# Binder design against a CENP-V/GFA domain-containing protein

The target was a CENP-V/GFA domain-containing protein from leotiomyceta.

Target sequence: MASSPPSTLTGNPNSHDPSSFSSSLSATCLCKAIRVTINDNELFTRPRGHLCHCANCRKVAGSYVSSNLAIEKEKVVVDDPQAKMRVYVDLETGSGKKVERCFCGTCGNPIMSIAEIFPTMVIVKMGMFPRIPQPECESFALHRHPWQGRHGDLTQFEIVRGGKKLGE

Starting binder sequence: SEVDRQVEEFKKNGKYPEQLFAMFMYAEAKVEQGEYSDAEYILEALIAHPIVPEKDKEAQRKFLKEVRERKAQ

A model of the two together, with the target as the first chain:
């Protein structure tokens, strides 16, 4: 007999009504040592995330696309009572300024990135959350594999978010 | 130019942190492409924007100084 799933979530995002996250959204890393809580009143009513197809995002996410949320650091609480979070300091960036890539040292789960050039913000890796708010755009859309297609009606930028839009 | 259009739209409509973040990524891409005048223009718009926190402006001014030094070479 297969064991029951954990008492929290079944993994189906559609079992979670967005209204139940009207002020906050929480997740744990795979091993549950680290909990991340996003406190925001508009997370599901005002799109602000993005899907990134660039090679670095794919490496970090372990996926053909990374789901990212750039948000005020003050709105994000990281609860890591056993000090399991580790940081890879990435200096190979366009500006030459460091990006701290945070992950769980036990299970490898990507958590967030912190750019030194934008110190009041974090970029949360959204794959661990029970329901991911609809992102507003895709970046590096030119780097999509032929089999990926398009994610609904999201704004697509050829390369970086905020730059030239695909097809213009 | 596309940079002019994006900066103009940002000045009128950039009122959320994620929009500010997107414009910074645009500036960084311009630096990576060696288009320092464009990067300078974008960074100046970011630093002047009233919603940008002072700590972020401080970091962005340091980056702008580096961009201007590269431009002058």
């Amino acid at each position: 007999m297969a064991s029951s799933p954990p008492s929290t979530l079944t993994g189906n995002p559609n079992s979670h009504d967005p209204s139940s996250f009207s002020s906050s959204l929480s997740a744990t890393c795979l091993c549950k040592a680290i909990r991340v809580t996003i406190n925001d009143n508009e997370l599901f009513t005002r799109p602000r995330g993005h899907l990134c197809h660039c090679a670095n995002c794919r490496k970090v996410a372990g996926s053909y696309v990374s789901s990212n949320l750039a948000i005020e650091k003050e709105k994000v609480v990281v609860d890591d009572p056993q000090a399991k979070m580790r940081v890879y300091v990435d200096l190979e960036t366009g500006s030459g300024k460091k990006v701290e890539r945070c992950f769980c040292g036990t299970c490898g789960n990507p958590i967030m990135s912190i750019a030194e050039i934008f110190p009041t913000m974090v970029i949360v890796k959204m794959g661990m959350f029970p329901r991911i708010p609809q992102p507003e755009c895709e970046s590096f859309a030119l780097h999509r594999h032929p089999w990926q297609g398009r994610h609904g009606d999201l704004t697509q930028f050829e390369i970086v978010r905020g730059g030239k839009k695909l097809g213009e | 130019s596309e940079v002019d259009r994006q900066v103009e739209e940002f000045k009128k409509n950039g009122k959320y942190p994620e929009q500010l973040f997107a414009m910074f990524m645009y500036a960084e891409a311009k630096v990576e492409q060696g288009e320092y005048s464009d990067a300078e223009y974008i960074l100046e718009a970011l630093i002047a924007h009233p919603i940008v926190p002072e700590k972020d402006k401080e970091a962005q001014r340091k980056f702008l100084k580096e961009v201007r030094e590269r431009k002058a070479q």

All structures and outcomes here were computed by a predictive model, and none was confirmed by experiment.

## Round 1: E18M

E18, in binder helix 2, formed salt bridges with target R46 and R48. Methionine was predicted to weaken binding greatly, and the binder could no longer be placed reliably. These arginines probably favor a negatively charged partner.

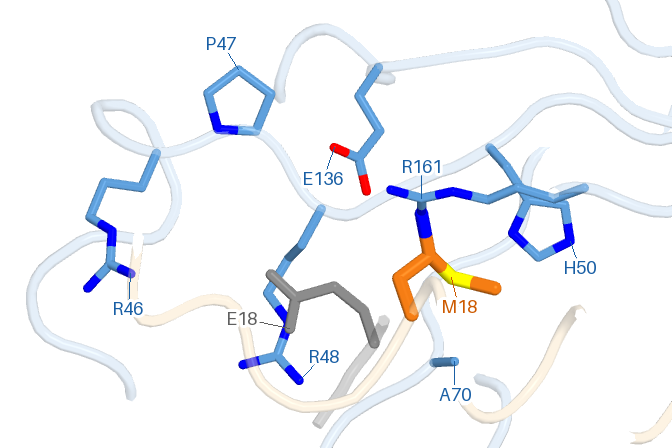
E18M near target R46 and R48, with the old side chain gray, the new one orange and target residues blue. Here and below, any dashes link polar atoms that lie close in one sampled model; some don't hold up in repeat predictions, and the text doesn't count them.

## Round 2: Q6H+A22H+P53G+Q60Y

Binder A22 rested against target R161, and P53 against target T120. Binder Q6 grazed target G162 and G163, as Q60 did target I117 and F118. The combination was computed to be unfavorable. It gave no dependable model of the complex, and no single replacement could be blamed.

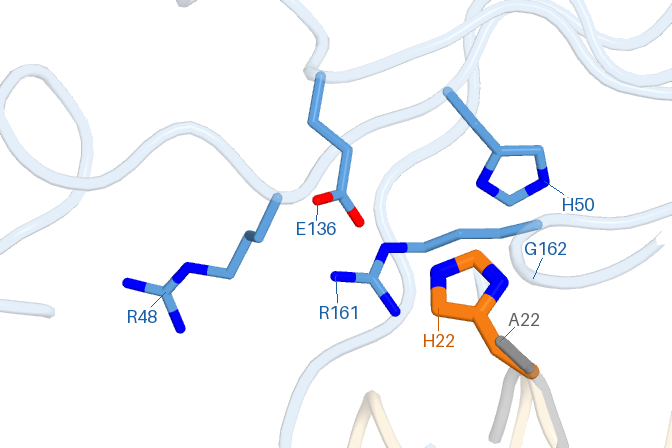
A22H with target R48, H50 and R161.

## Round 3: L20A

L20, in binder helix 2, made only glancing contact with target F118. Alanine was predicted to strengthen binding, and this variant became the parent sequence, the base for further replacements.

A20 still only brushed F118. Elsewhere, binder Y16 moved from target R46 to E72, T120 and M121, and binder E18 lost its salt bridge to target R48. Removing bulk may have let the helix settle more comfortably.

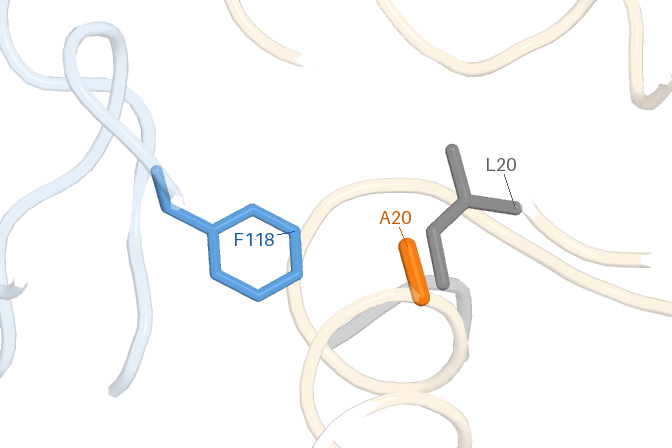
L20A beside target F118.

## Round 4: Q6K+P17L+E18Q+A59I

In the binder, Q6 hydrogen-bonded to the backbone of target G163, P17 touched target A70, I71, E72 and M121, E18 paired with target R46, and A59 met target I117. Together, the replacements were predicted to be harmful.

K6 bonded to the target backbone at G162 and G163, L17 reached target F118, and I59 added target P119. Q18 hydrogen-bonded to target A70 and E72 but lacked the salt bridge. That loss may have outweighed the gains, although it was not isolated.

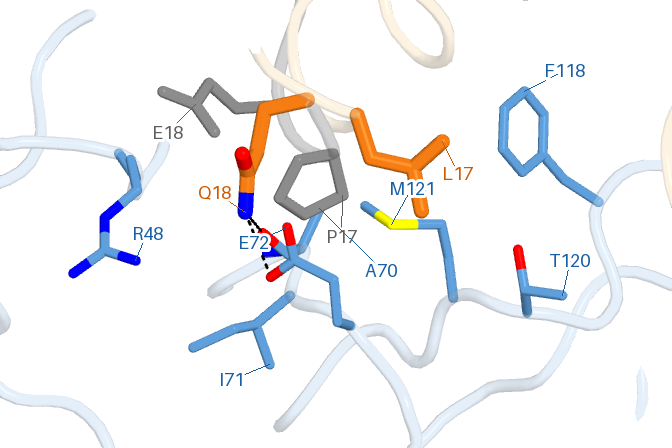
E18Q and P17L with target R48, A70, E72 and M121.

## Round 5: F24A

F24, in binder helix 2, lay against target I117 and F118. Trimming it to alanine was computed to be highly favorable, and F24A joined L20A in the parent sequence.

A24 touched only F118, which binder A20 now also met, while binder Y16 returned to target R46. The large ring had probably held the helix away from this hydrophobic loop.

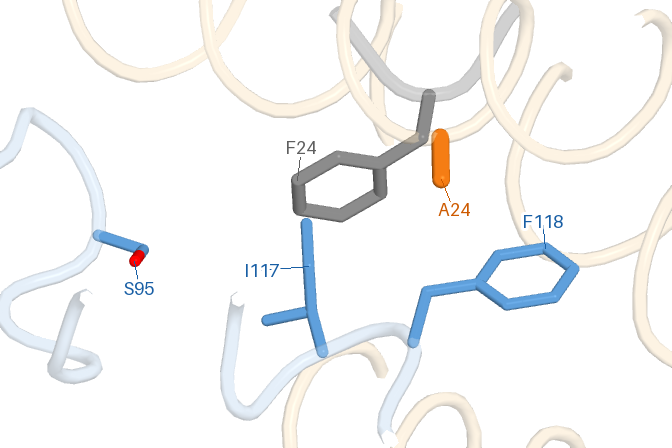
F24A with target S95, I117 and F118.

## Round 6: Q6N

Q6, in binder helix 1, leaned on target G162. The shorter asparagine was predicted to weaken binding sharply.

N6 hydrogen-bonded to the target backbone at G162 and G163, while binder F21 lost target A70 and binder Y16 left target R46. The added bonds may have come at the expense of the fit elsewhere.

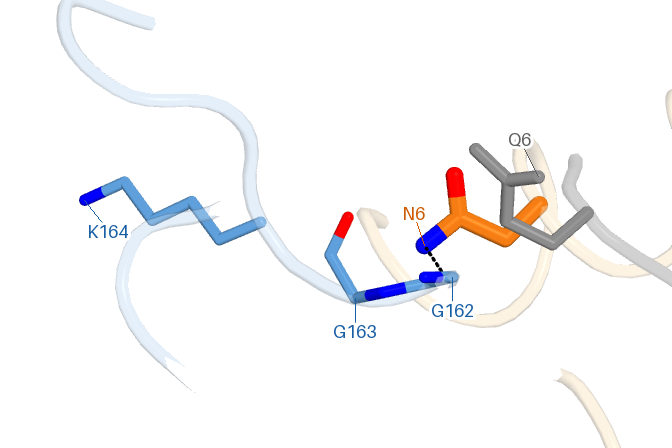
Q6N beside target G162, G163 and K164.

## Round 7: A22L

The methyl group of binder A22, in helix 2, touched target R161. Leucine there was computed to be unfavorable.

L22 kept that contact, but binder A29 parted from target V160. The larger side chain may have nudged the helix off this loop.

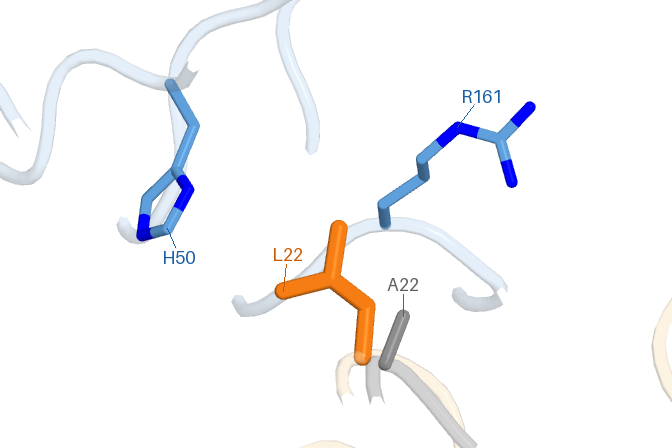
A22L with target H50 and R161.

## Round 8: F21D

Binder F21, in helix 2, nestled among target A70, F118, M121 and I123. Replacement by aspartate was predicted to weaken binding.

D21 gained a salt bridge with target R161 but lost F118 and I123. The charge pair apparently could not make up for leaving a hydrophobic patch partly uncovered.

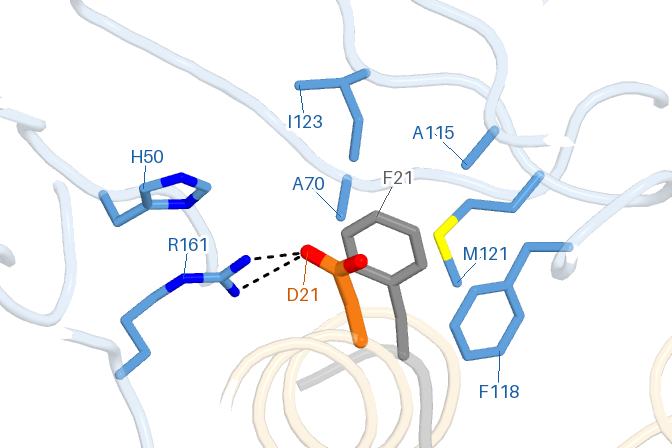
F21D among target A70, F118, M121, I123 and R161.

## Round 9: F21Y

Tyrosine added a hydroxyl to binder F21, whose ring covered that same hydrophobic patch. The change was predicted to be very harmful.

Y21 retained the ring's contacts and reached target H50, while binder M25 lost target I117. The hydroxyl may have crowded the site or been buried without a hydrogen-bond partner.

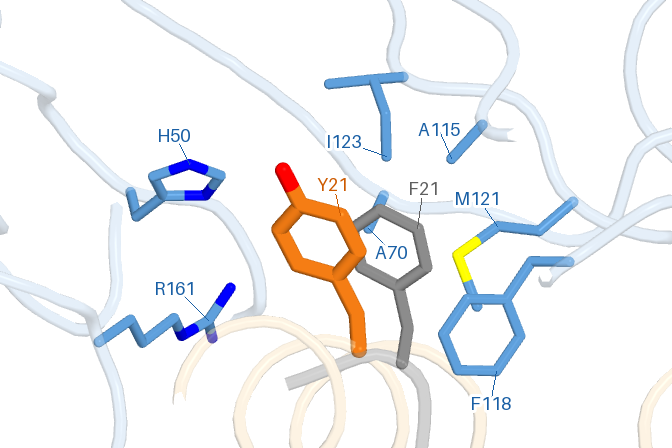
F21Y among target H50, A70, F118, M121 and I123.

## Round 10: A24I

Binder A24 sat against target F118. Isoleucine was computed to be strongly unfavorable.

I24 regained target I117, but binder A20 lost its packing against F118 and binder Y16 left target R46. This resembled the arrangement with phenylalanine, supporting the inference that bulk at position 24 obstructed a close fit.

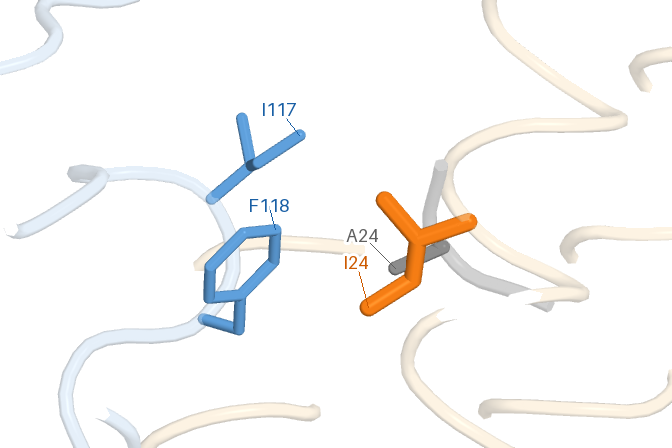
A24I beside target I117 and F118.

## Round 11: Q60Y

Q60, in binder helix 4, hydrogen-bonded to the backbone of target I117. Tyrosine was predicted to be harmful.

Y60 lay against I117 without that bond. An exposed backbone group is probably better served by a flexible amide than by a bulky ring.

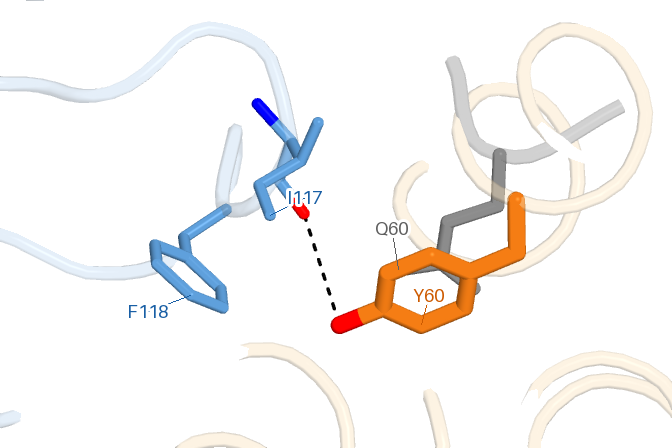
Q60Y with target I117 and F118.

## Round 12: K55D

K55, in binder helix 4, ran alongside target P119 and T120. Switching to aspartate was predicted to weaken binding considerably.

D55 scarcely reached either residue. Lysine's long hydrocarbon stem probably supplied useful packing, though the charge reversal may also have mattered.

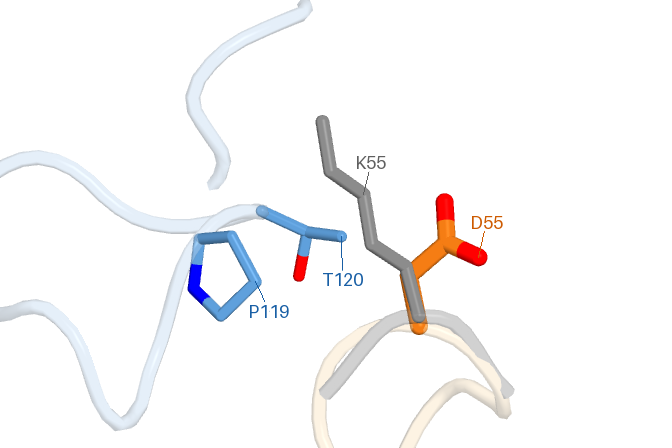
K55D beside target P119 and T120.

## Round 13: Q6S+Y41K+P53L+K62L

Binder Q6 touched target G162, and P53, in a binder loop, grazed target T120. Binder Y41 (helix 3) and K62 (helix 4) had no consistent contact with the target. The set was predicted to be helpful and entered the parent sequence.

S6 hydrogen-bonded to the G162 backbone, L53 pressed against T120, L62 brushed target K97, and K41 found no lasting partner. Binder V31 gained target G94, while binder A29 lost target V160 and binder E66 its salt bridge to K97. Better packing at T120 may have contributed, but no replacement could be credited alone.

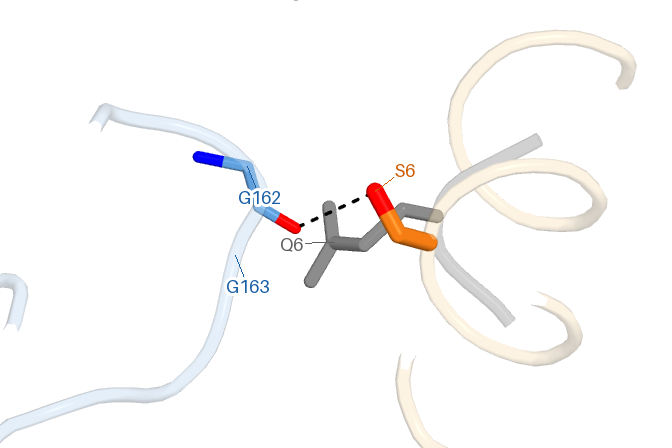
Q6S beside target G162 and G163.

## Round 14: E2L

E2, in binder helix 1, contacted target G163 and K164. Leucine was predicted to be harmless but offered no clear gain, so the parent sequence kept glutamate.

L2 touched the same residues, suggesting that charge mattered little here.

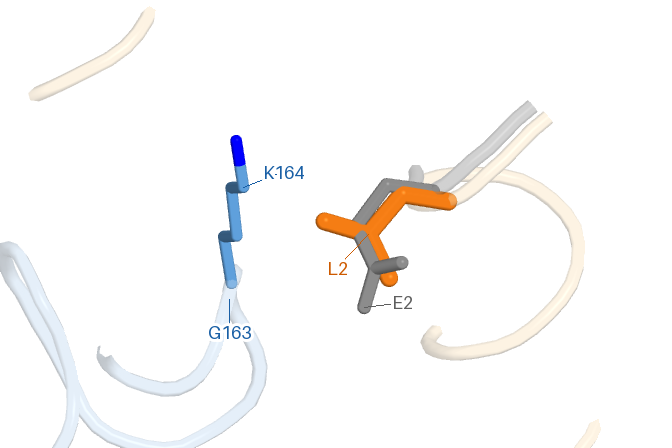
E2L with target G163 and K164.

## Round 15: Y26F

Binder Y26, in helix 2, lay across target V160, G162 and G163. Removing its hydroxyl was computed to be roughly neutral, and the replacement was not kept.

F26 preserved those contacts, so the ring probably did the work.

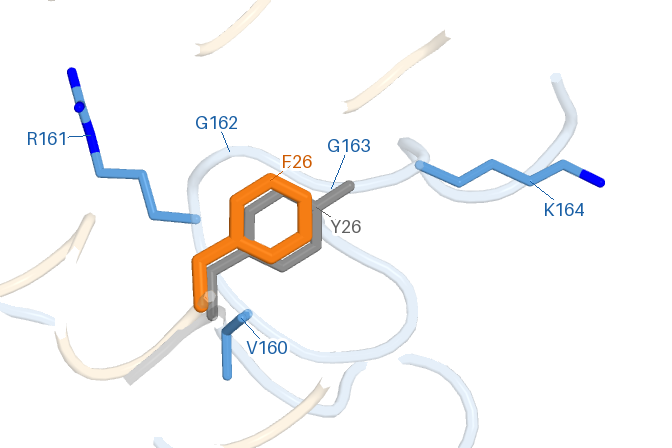
Y26F along target V160 to K164.

## The final design

The best design came from round 13 and carried Q6S+L20A+F24A+Y41K+P53L+K62L. It was predicted to bind far more strongly than the starting binder, with a confidently modelled interface.

Final binder sequence: SEVDRSVEEFKKNGKYPEQAFAMAMYAEAKVEQGEYSDAEKILEALIAHPIVLEKDKEAQRLFLKEVRERKAQ

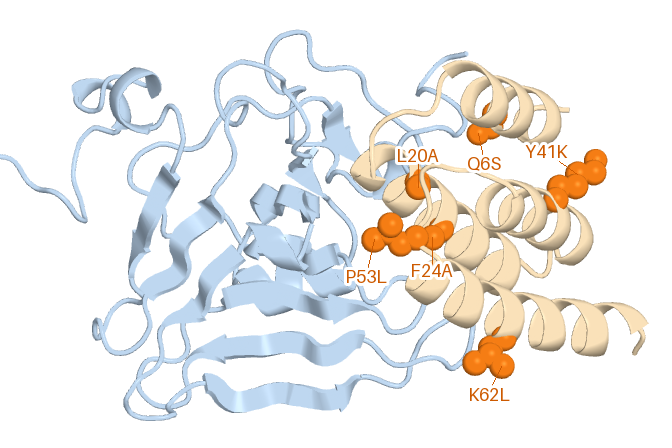
The final complex, with the target pale blue, the binder pale orange and side chains that differ from the start as orange spheres.

## What this target wants from a binder

The predictions favored an interface built around binder helix 2: glutamate at 18 facing target R46, phenylalanine at 21 on target A70, F118, M121 and I123, and either tyrosine or phenylalanine at 26 against the target's V160 loop. They favored small alanines at binder positions 20 and 24, beside target F118, and at 22, beside target R161.

In binder helix 4, they preferred a long lysine at 55 along target P119 and T120, and glutamine at 60 bonding to the target's I117 backbone. Binder S6 and L53 were favored only as part of a group. Binder E28 and D56 made modelled hydrogen bonds to target S95 and T120, respectively, but were never varied.

On the binder, the predictions argued against bulk at 20, 22 or 24, a charge or hydroxyl at 21, loss of the acid at 18, asparagine at 6, aspartate at 55 and tyrosine at 60.